User: The site on bacterial translation initiation factor IF-3 mixes hydrophobic side chains with charged ones and exposed backbone. How can a nanobody cover the greasy parts while satisfying the polar groups beside them?

Target sequence: MNERIRVPQVRLIDENGGQVGVVPTQQALQMAREKGLDLMEVSPNAQPPVCKICDYGKFKYEKKKKEHQARKKQTVIKVKEVQLRPQTDVHDLEYKFRNIRQFLEDGDKAKITIMFRGREITYVDQGFKIMRDLAERVKDIGSIEAPPKLEGKKLIMVLAPGKKPVGPAKHGPIIRTSETGSSGPSIVGSQGSSGENEG

Starting nanobody: QVKLEESGGGLVQAGGSLRLSCAASGRTDSINIVGWFRQTPGKERELVAAINLDDGDTHYADSVKGRFTISRDNAKSTVYLQMNSLKPEDTAVYYCAAMATGETGLYWGPGTQVTVSS

Backbone model:
């Protein structure tokens, strides 16, 4: 930053995002001083290095805030349990599906469980069908982490949030709203999803 | 990786008795629930009785309550269906099925014919 930039020339971007072009580093420093701003390297590996006139204090604050939000999103993944009956009617199944979808959108995993009492052994194959149908219905926002398997008297599947539907962050301006503060940071939500949902 | 094998079917007079056996082999310690089902031609397979091998809890269809008893041996590798006071409408192919941990469906036996003559 500023006088620490040792190269003789830089590609300068002004405080408004306008490209000034390649200028002597001292000229870039002077232009930043005249505006009461800082000169910051944004592409130090470019040739010549790309520098921007900006308020470094504001940049540092926004970067730290962005990193804090990213860390918070990374560290809070909850597993939400959803219990179904083997003979769940269509209306109740749709209600449960909407809840599962919400959990995945919020960035949480969904553990879907069907408990079989002895008499309900007749519905085991139907239980597997229900699990496959649920996974198919949420495949746009989630994926199967643990496929449907019997565990004791239970049929259990775990769905994980998929990547949010923003474009890949490969190149160009990837302008997807990957950042949502839908759940309060302090709650460390019981919810979160691949859509950058929060728990 | 569970195999089931029914035995004990046959022909019996109305009012008589039969005892069906469902012998399990393979990973028998993974079996949690065993059910007896029956099927008559042209009808869907129906649950007759079920037992939870963990706690011994049982269930019976209304049509067989008080006449049929499901039970298990001490090793939990064989499940029995004691059928008393048999009626002609009990005539069916009887199947055992097992719900086992780690599996993606029920295991079924090949079935045994029970015929009750009047």
């Amino acid at each position: 930053m500023n006088e620490r930039i040792r190269v003789p020339q830089v590609r300068l971007i002004d405080e408004n995002g306008g490209q000034v072009g390649v200028v002597p580093t001292q000229q870039a420093l002077q232009m930043a001083r005249e505006k009461g701003l800082d000169l910051m390297e944004v592409s130090p590996n470019a040739q010549p290095p790309v520098c921007k006139i900006c308020d470094y204090g504001k940049f540092k604050y926004e970067k730290k805030k962005k990193e804090h939000q990213a860390r918070k999103k990374q560290t809070v993944i909850k597993v939400k349990e959803v219990q179904l009956r083997p003979q769940t009617d269509v209306h109740d199944l749709e209600y449960k599906f909407r809840n599962i979808r919400q959990f995945l959108e919020d960035g949480d995993k969904a553990k879907i469980t069907i408990m079989f009492r002895g008499r309900e052994i007749t519905y085991v194959d139907q239980g597997f069908k229900i699990m496959r149908d649920l996974a198919e219905r949420v495949k746009d926002i989630g994926s199967i982490e643990a496929p449907p398997k019997l565990e004791g008297k239970k049929l259990i599947m775990v769905l994980a949030p998929g990547k949010k539907p923003v474009g890949p962050a490969k190149h160009g301006p990837i302008i997807r709203t990957s950042e949502t503060g839908s759940s309060g940071p302090s709650i460390v939500g019981s919810q979160g999803s691949s859509g950058e949902n929060e728990g | 990786q569970v195999k089931l094998e029914e035995s004990g079917g046959g022909l019996v007079q109305a009012g008589g008795s039969l005892r069906l056996s469902c012998a399990a082999s393979g990973r028998t310690d993974s079996i949690n629930i065993v059910g007896w089902f029956r099927q008559t031609p042209g009808k869907e397979r129906e649950l007759v009785a079920a037992i939870n091998l963990d706690d011994g809890d049982t269930h019976y269809a209304d049509s067989v309550k008080g006449r049929f008893t499901i039970s298990r041996d001490n090793a939990k590798s064989t499940v029995y269906l004691q059928m008393n006071s048999l009626k002609p409408e009990d005539t069916a192919v009887y199947y055992c099925a097992a719900m086992a941990t780690g599996e993606t469906g029920l295991y079924w036996g090949p079935g045994t014919q029970v015929t009750v003559s009047s």

Advisor: The starting model spreads the work across loops and framework. With each chain numbered sequentially, binder Ile33, Phe37, Leu47, Met99 and Leu106 surround target Ile121, while the CDR3 loop hydrogen-bonds to the backbone of target Leu150 and Gly152. All structures and effects here come from computation, and none from experiment. Each trial is made from, and compared with, the best design so far, the incumbent.

User: What does N32Y+G35L+G102Y do?

Advisor: Predicted binding is greatly reduced, and the variant cannot be placed reliably. Beforehand, binder Asn32 rests on target Gly152, Gly35 grazes target Ile121, and Gly102 bonds to the backbone of target Leu150. Replacing two glycines with bulky residues may crowd the interface, though no single change can be blamed.

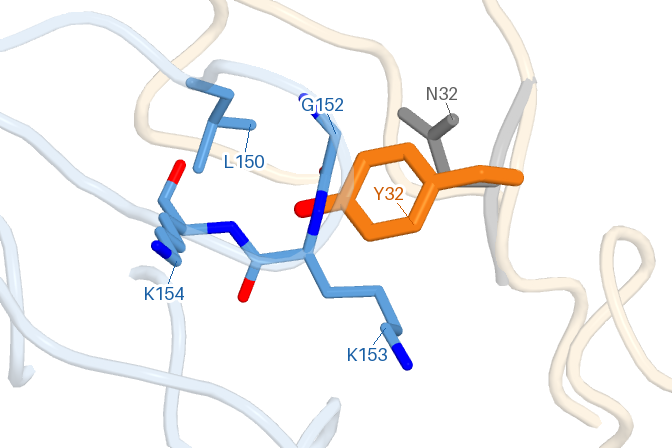
N32Y overlaid on the earlier pose near target Leu150, Gly152, Lys153 and Lys154, with the old side chain gray, the new one orange and the target blue. Dashes in these pictures mark polar contacts in a single prediction; the text goes by what most predictions agree on, which may be fewer bonds.

User: How about A50G+N52Q+E103A?

Advisor: The modelled interface improves, making this the incumbent. Binder Asn52 hardly reached target Lys153, whereas the longer Gln52 hydrogen-bonds to it and lies against target Gly118. Binder Asp54 also gains a salt bridge to that lysine. Gly50 gives up contact with target Gly118, and Ala103 keeps the backbone bond to target Leu150. The new polar contacts plausibly explain the gain, but the changes are not separated.

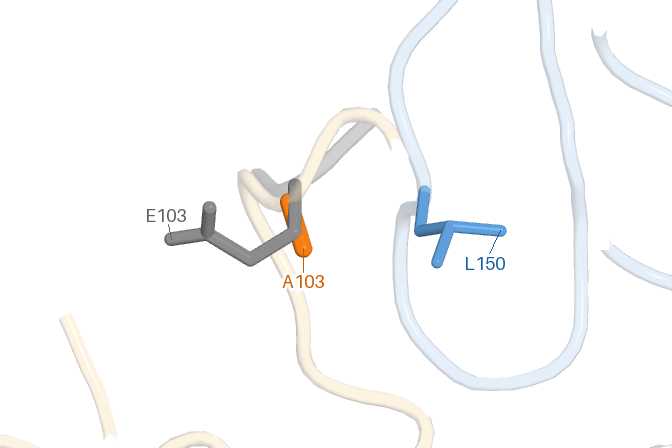
E103A beside target Leu150, with the old binder overlaid on the new pose.

User: And Q52I+H59W?

Advisor: It scores far below the incumbent, with no dependable binding geometry. Isoleucine cannot supply the hydrogen bond that binder Gln52 makes to target Lys153, and tryptophan may be too large where binder His59 meets target Arg119. Either could be responsible.

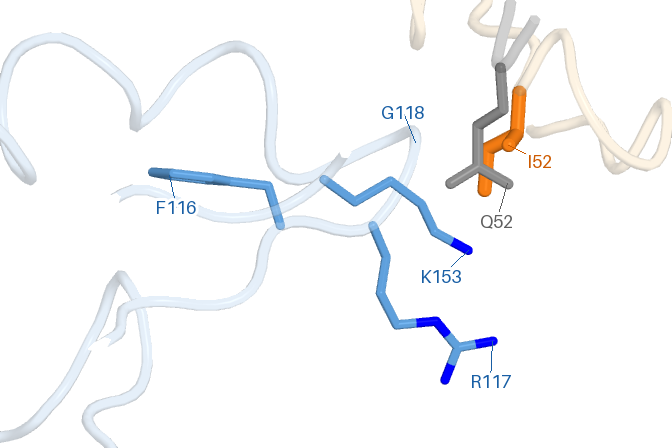
Q52I among target Phe116, Arg117, Gly118 and Lys153.

User: What happens with Q52D+A100V?

Advisor: This pair comes out ahead in the prediction and is carried forward. Binder Asp52 sits against target Lys153 and forms a salt bridge in place of glutamine's hydrogen bond. Its contact with target Gly118 goes, as do binder Asp54's salt bridge and binder Thr101's contact with target Glu151. Val100, like the alanine before it, only brushes target Leu150. A better-placed negative charge is the likelier explanation, although valine may contribute.

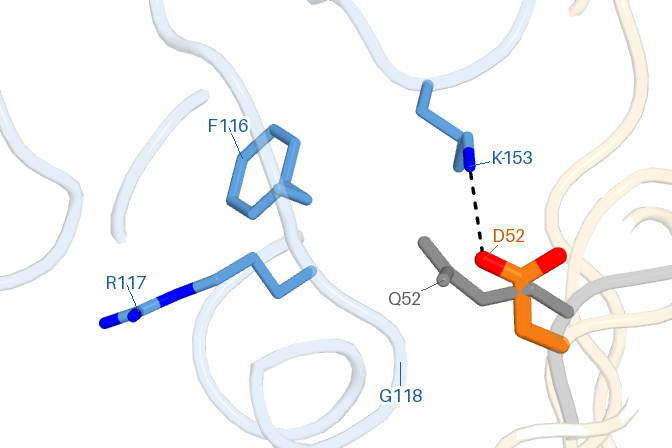
Q52D with target Phe116, Arg117, Gly118 and Lys153.

User: What about G105I alone?

Advisor: It is predicted to destabilize the complex severely. Binder Gly105, in CDR3, lightly touches target Phe128 and Leu150, and isoleucine keeps only the first of these. So small a contact difference hardly explains the loss; perhaps the loop accommodates a large hydrophobic side chain poorly.

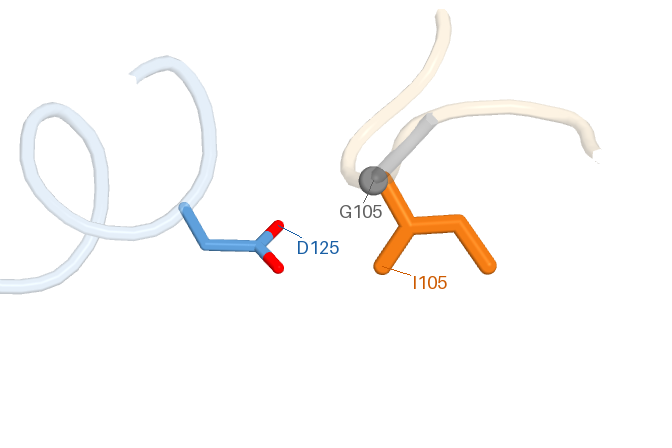
G105I near target Asp125, with the old binder overlaid on the new pose.

User: How does H59I+G102D+A103L fare?

Advisor: The modelled interface deteriorates sharply. Binder Ile59 still meets target Arg119, and both backbone bonds to target Leu150 survive. However, binder Asp102 brings a negative charge close to target Glu151. Repulsion is a reasonable inference, without clearing the other two changes.

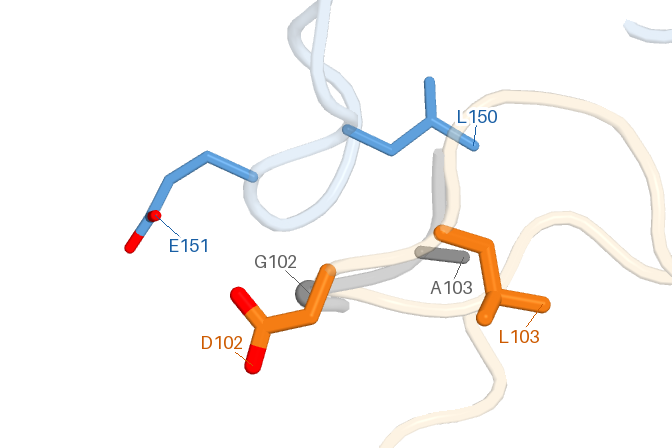
A103L and G102D by target Leu150 and Glu151, with the old binder overlaid on the new pose.

User: What is the effect of G105T?

Advisor: Predicted binding is essentially unchanged, so the incumbent keeps glycine. Binder Thr105 retains the faint contacts with target Phe128 and Leu150 and adds one with target Asp125. Glycine is therefore not essential here, and threonine may fit where isoleucine does not because it is smaller and more polar.

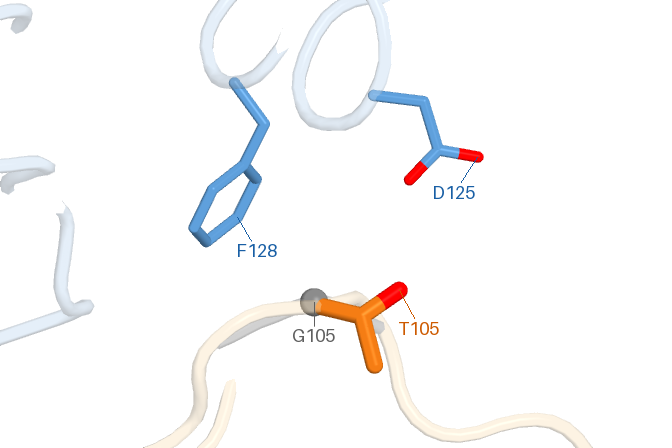
G105T beside target Asp125 and Phe128.

User: And the trial with L106Y?

Advisor: It falls far behind in the prediction, and its placement is uncertain. Binder Leu106 nestles against target Ile121 and Val124, a match of aliphatic side chains. Tyrosine's longer, rigid ring and hydroxyl probably suit that patch poorly.

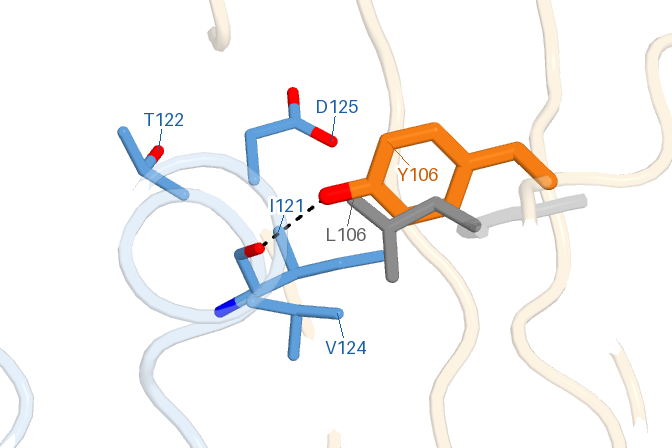
L106Y facing target Ile121, Thr122, Val124 and Asp125.

User: What comes of M99A+A103G+T104V?

Advisor: Predicted binding drops steeply, leaving no trustworthy arrangement to inspect. In the incumbent, binder Met99 reaches target Phe116, Ile121, Val124, Leu150 and Lys153, so alanine would probably leave a central cavity. Glycine at binder position 103 could also loosen the backbone that pairs with target Leu150. Binder Thr104 only skims target Phe128, Pro148 and Lys149, but each change's share is unknown.

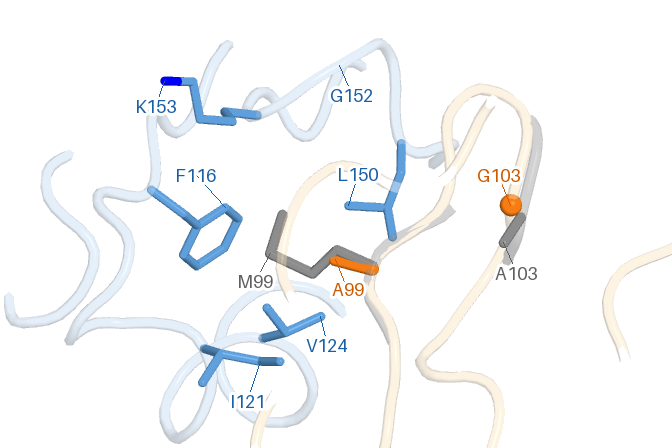
M99A and A103G overlaid on the earlier pose, with target Phe116, Ile121, Val124, Leu150 and Lys153.

User: What does G50A give?

Advisor: It scores above the incumbent and replaces it. Binder Gly50 has no consistent contact, while the restored alanine lightly touches target Gly118, Arg119 and Ile121. Its methyl group may fill a small gap or steady CDR2. This suggests that the earlier trial containing A50G gained through its other changes.

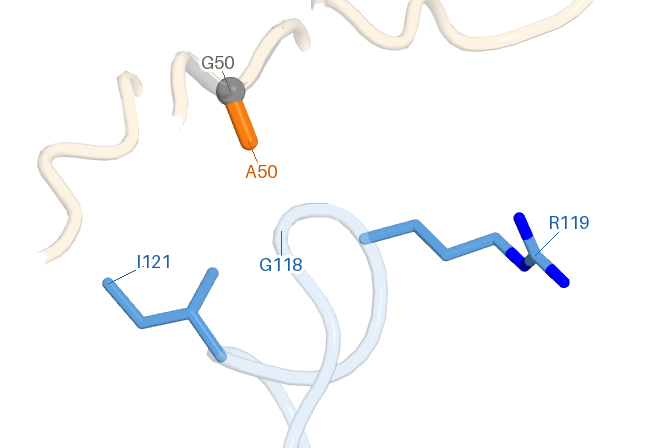
G50A near target Gly118, Arg119 and Ile121, with the old binder overlaid on the new pose.

User: How about D52S+G102D+L106R?

Advisor: The modelled interface deteriorates greatly, and the binder shifts. Its Ser52 still touches target Lys153 but cannot form the salt bridge. Asp102 loses the backbone bond to target Leu150 and merely grazes target Phe128. Arg106 trades hydrophobic contact with target Ile121 and Val124 for a hydrogen bond to the backbone of target Thr122.

Elsewhere, binder Asn32, Leu47 and Ala50 pick up contacts, while Asn32, Ile33 and Phe37 let go of target Gly152, Gly118 and Ile121, respectively. The new contacts apparently cannot make up for so many lost anchors.

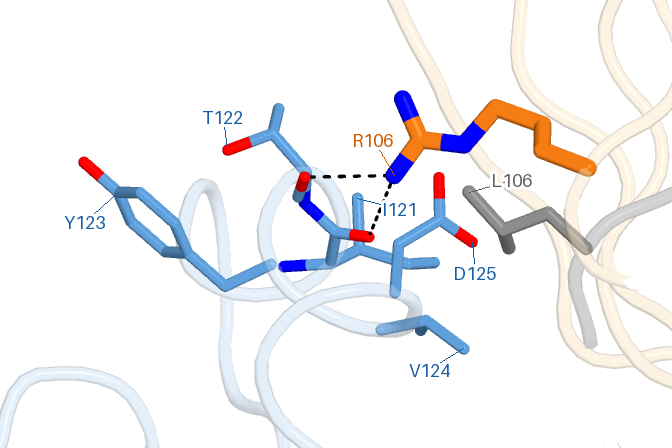
L106R alongside target Ile121, Thr122, Tyr123, Val124 and Asp125.

User: What happens with G35M+A50Q?

Advisor: This variant scores far below the incumbent and has no reliable docked structure. Binder Gly35 and Ala50 both lie just within reach of target Ile121. Their light contacts need not mean spare room: these small residues may leave the space that the target helix occupies, which longer side chains would obstruct.

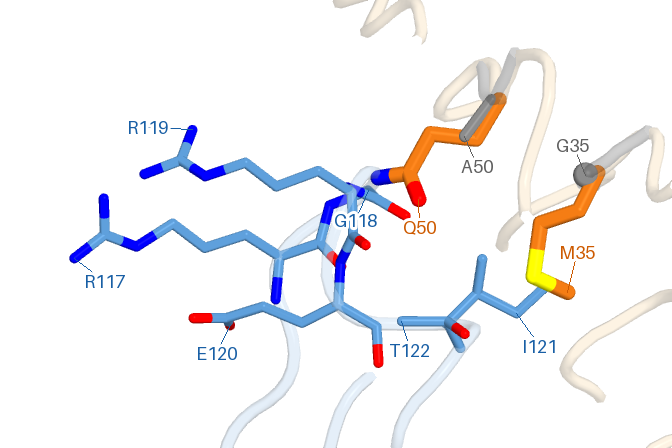
A50Q and G35M overlaid on the earlier pose, with target Arg117 through Thr122.

User: And I33E+A50W?

Advisor: Together they are predicted to destabilize the complex strongly, and the new contacts cannot be assigned. Binder Ile33 normally lies against target Gly118, Ile121 and Lys153. Although that lysine is positive, glutamate would probably bury a charge beside hydrophobic surface, and tryptophan may overfill alanine's small space.

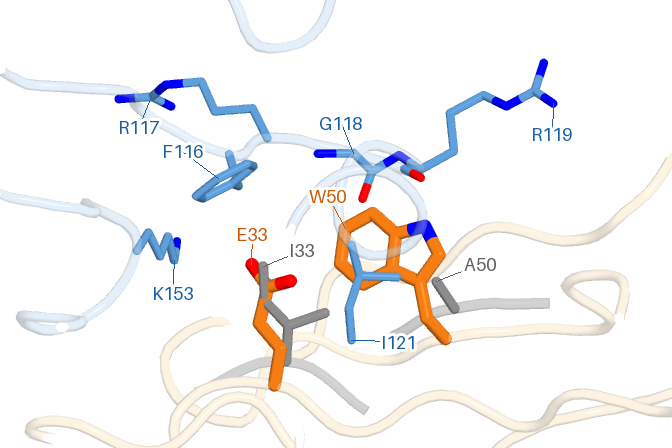
I33E and A50W with target Phe116, Gly118, Arg119, Ile121 and Lys153.

User: Where does M99Y+L106H land?

Advisor: Far behind in the prediction, without a credible binding mode. Binder Met99 and Leu106 jointly cover target Ile121 and Val124. Flat rings bearing polar groups probably follow that surface less well, which agrees with L106Y, though M99Y is never tested alone.

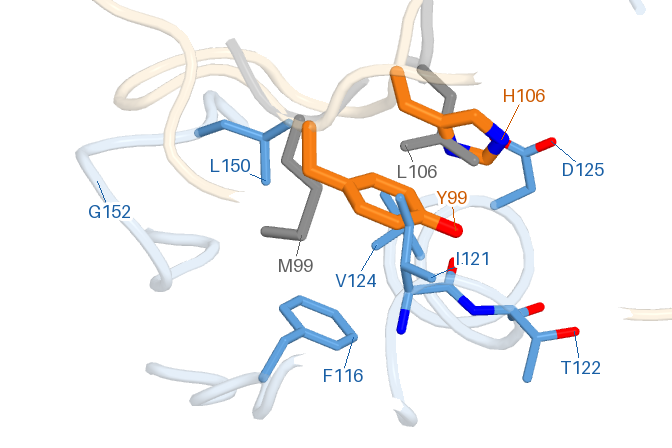
M99Y and L106H overlaid on the earlier pose, with target Phe116, Ile121, Val124 and Leu150.

User: What about N32L+I33L+G105N?

Advisor: Predicted binding is much reduced. Binder Leu32 contacts target Gly152 and Lys153 but lacks asparagine's hydrogen bond to the Gly152 backbone. Leu33 keeps target Gly118 and Ile121 while losing Lys153, and Asn105 loses the faint touch on target Leu150. Binder Met99 also parts from target Ile121. Several small disruptions may be adding up.

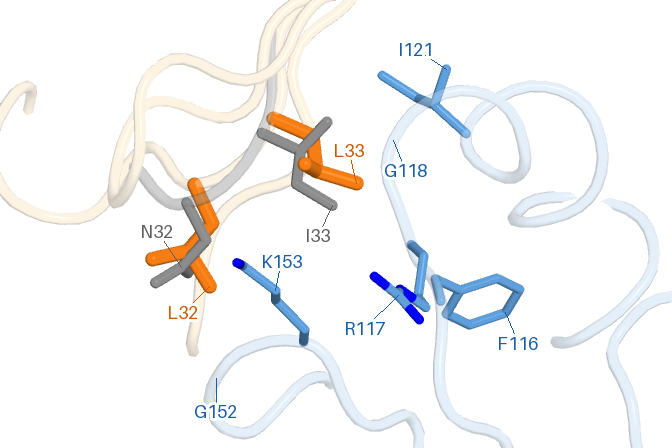
I33L and N32L near target Gly118, Ile121, Gly152 and Lys153.

User: Which design is best overall?

Advisor: The incumbent after G50A, whose predicted binding is far better than the start's and whose interface is modelled with confidence. It differs from the start by N52D+A100V+E103A.

Final nanobody: QVKLEESGGGLVQAGGSLRLSCAASGRTDSINIVGWFRQTPGKERELVAAIDLDDGDTHYADSVKGRFTISRDNAKSTVYLQMNSLKPEDTAVYYCAAMVTGATGLYWGPGTQVTVSS

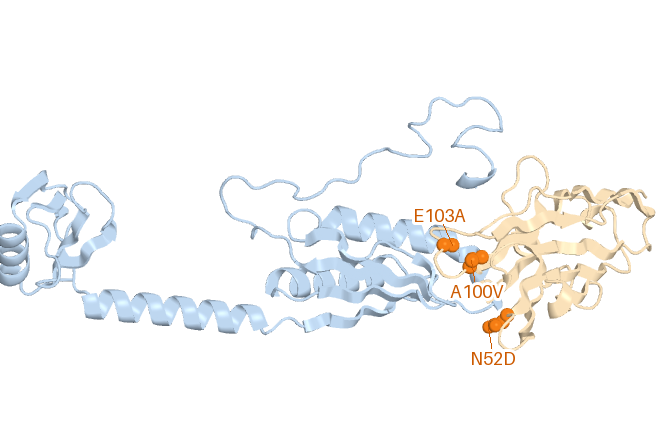
The final complex, with the target pale blue, the binder pale orange and the side chains that differ from the start as orange spheres.

User: So what does this target want from a binder?

Advisor: The predictions favor a closely fitted hydrophobic surround for target Ile121, built from binder Ile33, Phe37, Leu47, Met99 and Leu106. Flexible methionine and aliphatic leucine also cover target Val124, while binder Leu47 and His59 lie against target Arg119. Small residues appear to suit binder positions 35 and 50, with alanine preferred to glycine at 50.

Around that core, they favor binder Asp52 opposite target Lys153, hydrogen bonds from binder Asn32 and Thr101 to the backbone of target Gly152, and backbone pairing of binder Gly102 and Ala103 with target Leu150.

The clearest things to avoid in the binder are tyrosine at 106 and isoleucine at 105, where threonine is tolerated. Less directly, the combined changes argue against bulk at 35 or 50, charge at 33, replacing Met99 with a short or aromatic residue, and an acid at 102 beside target Glu151.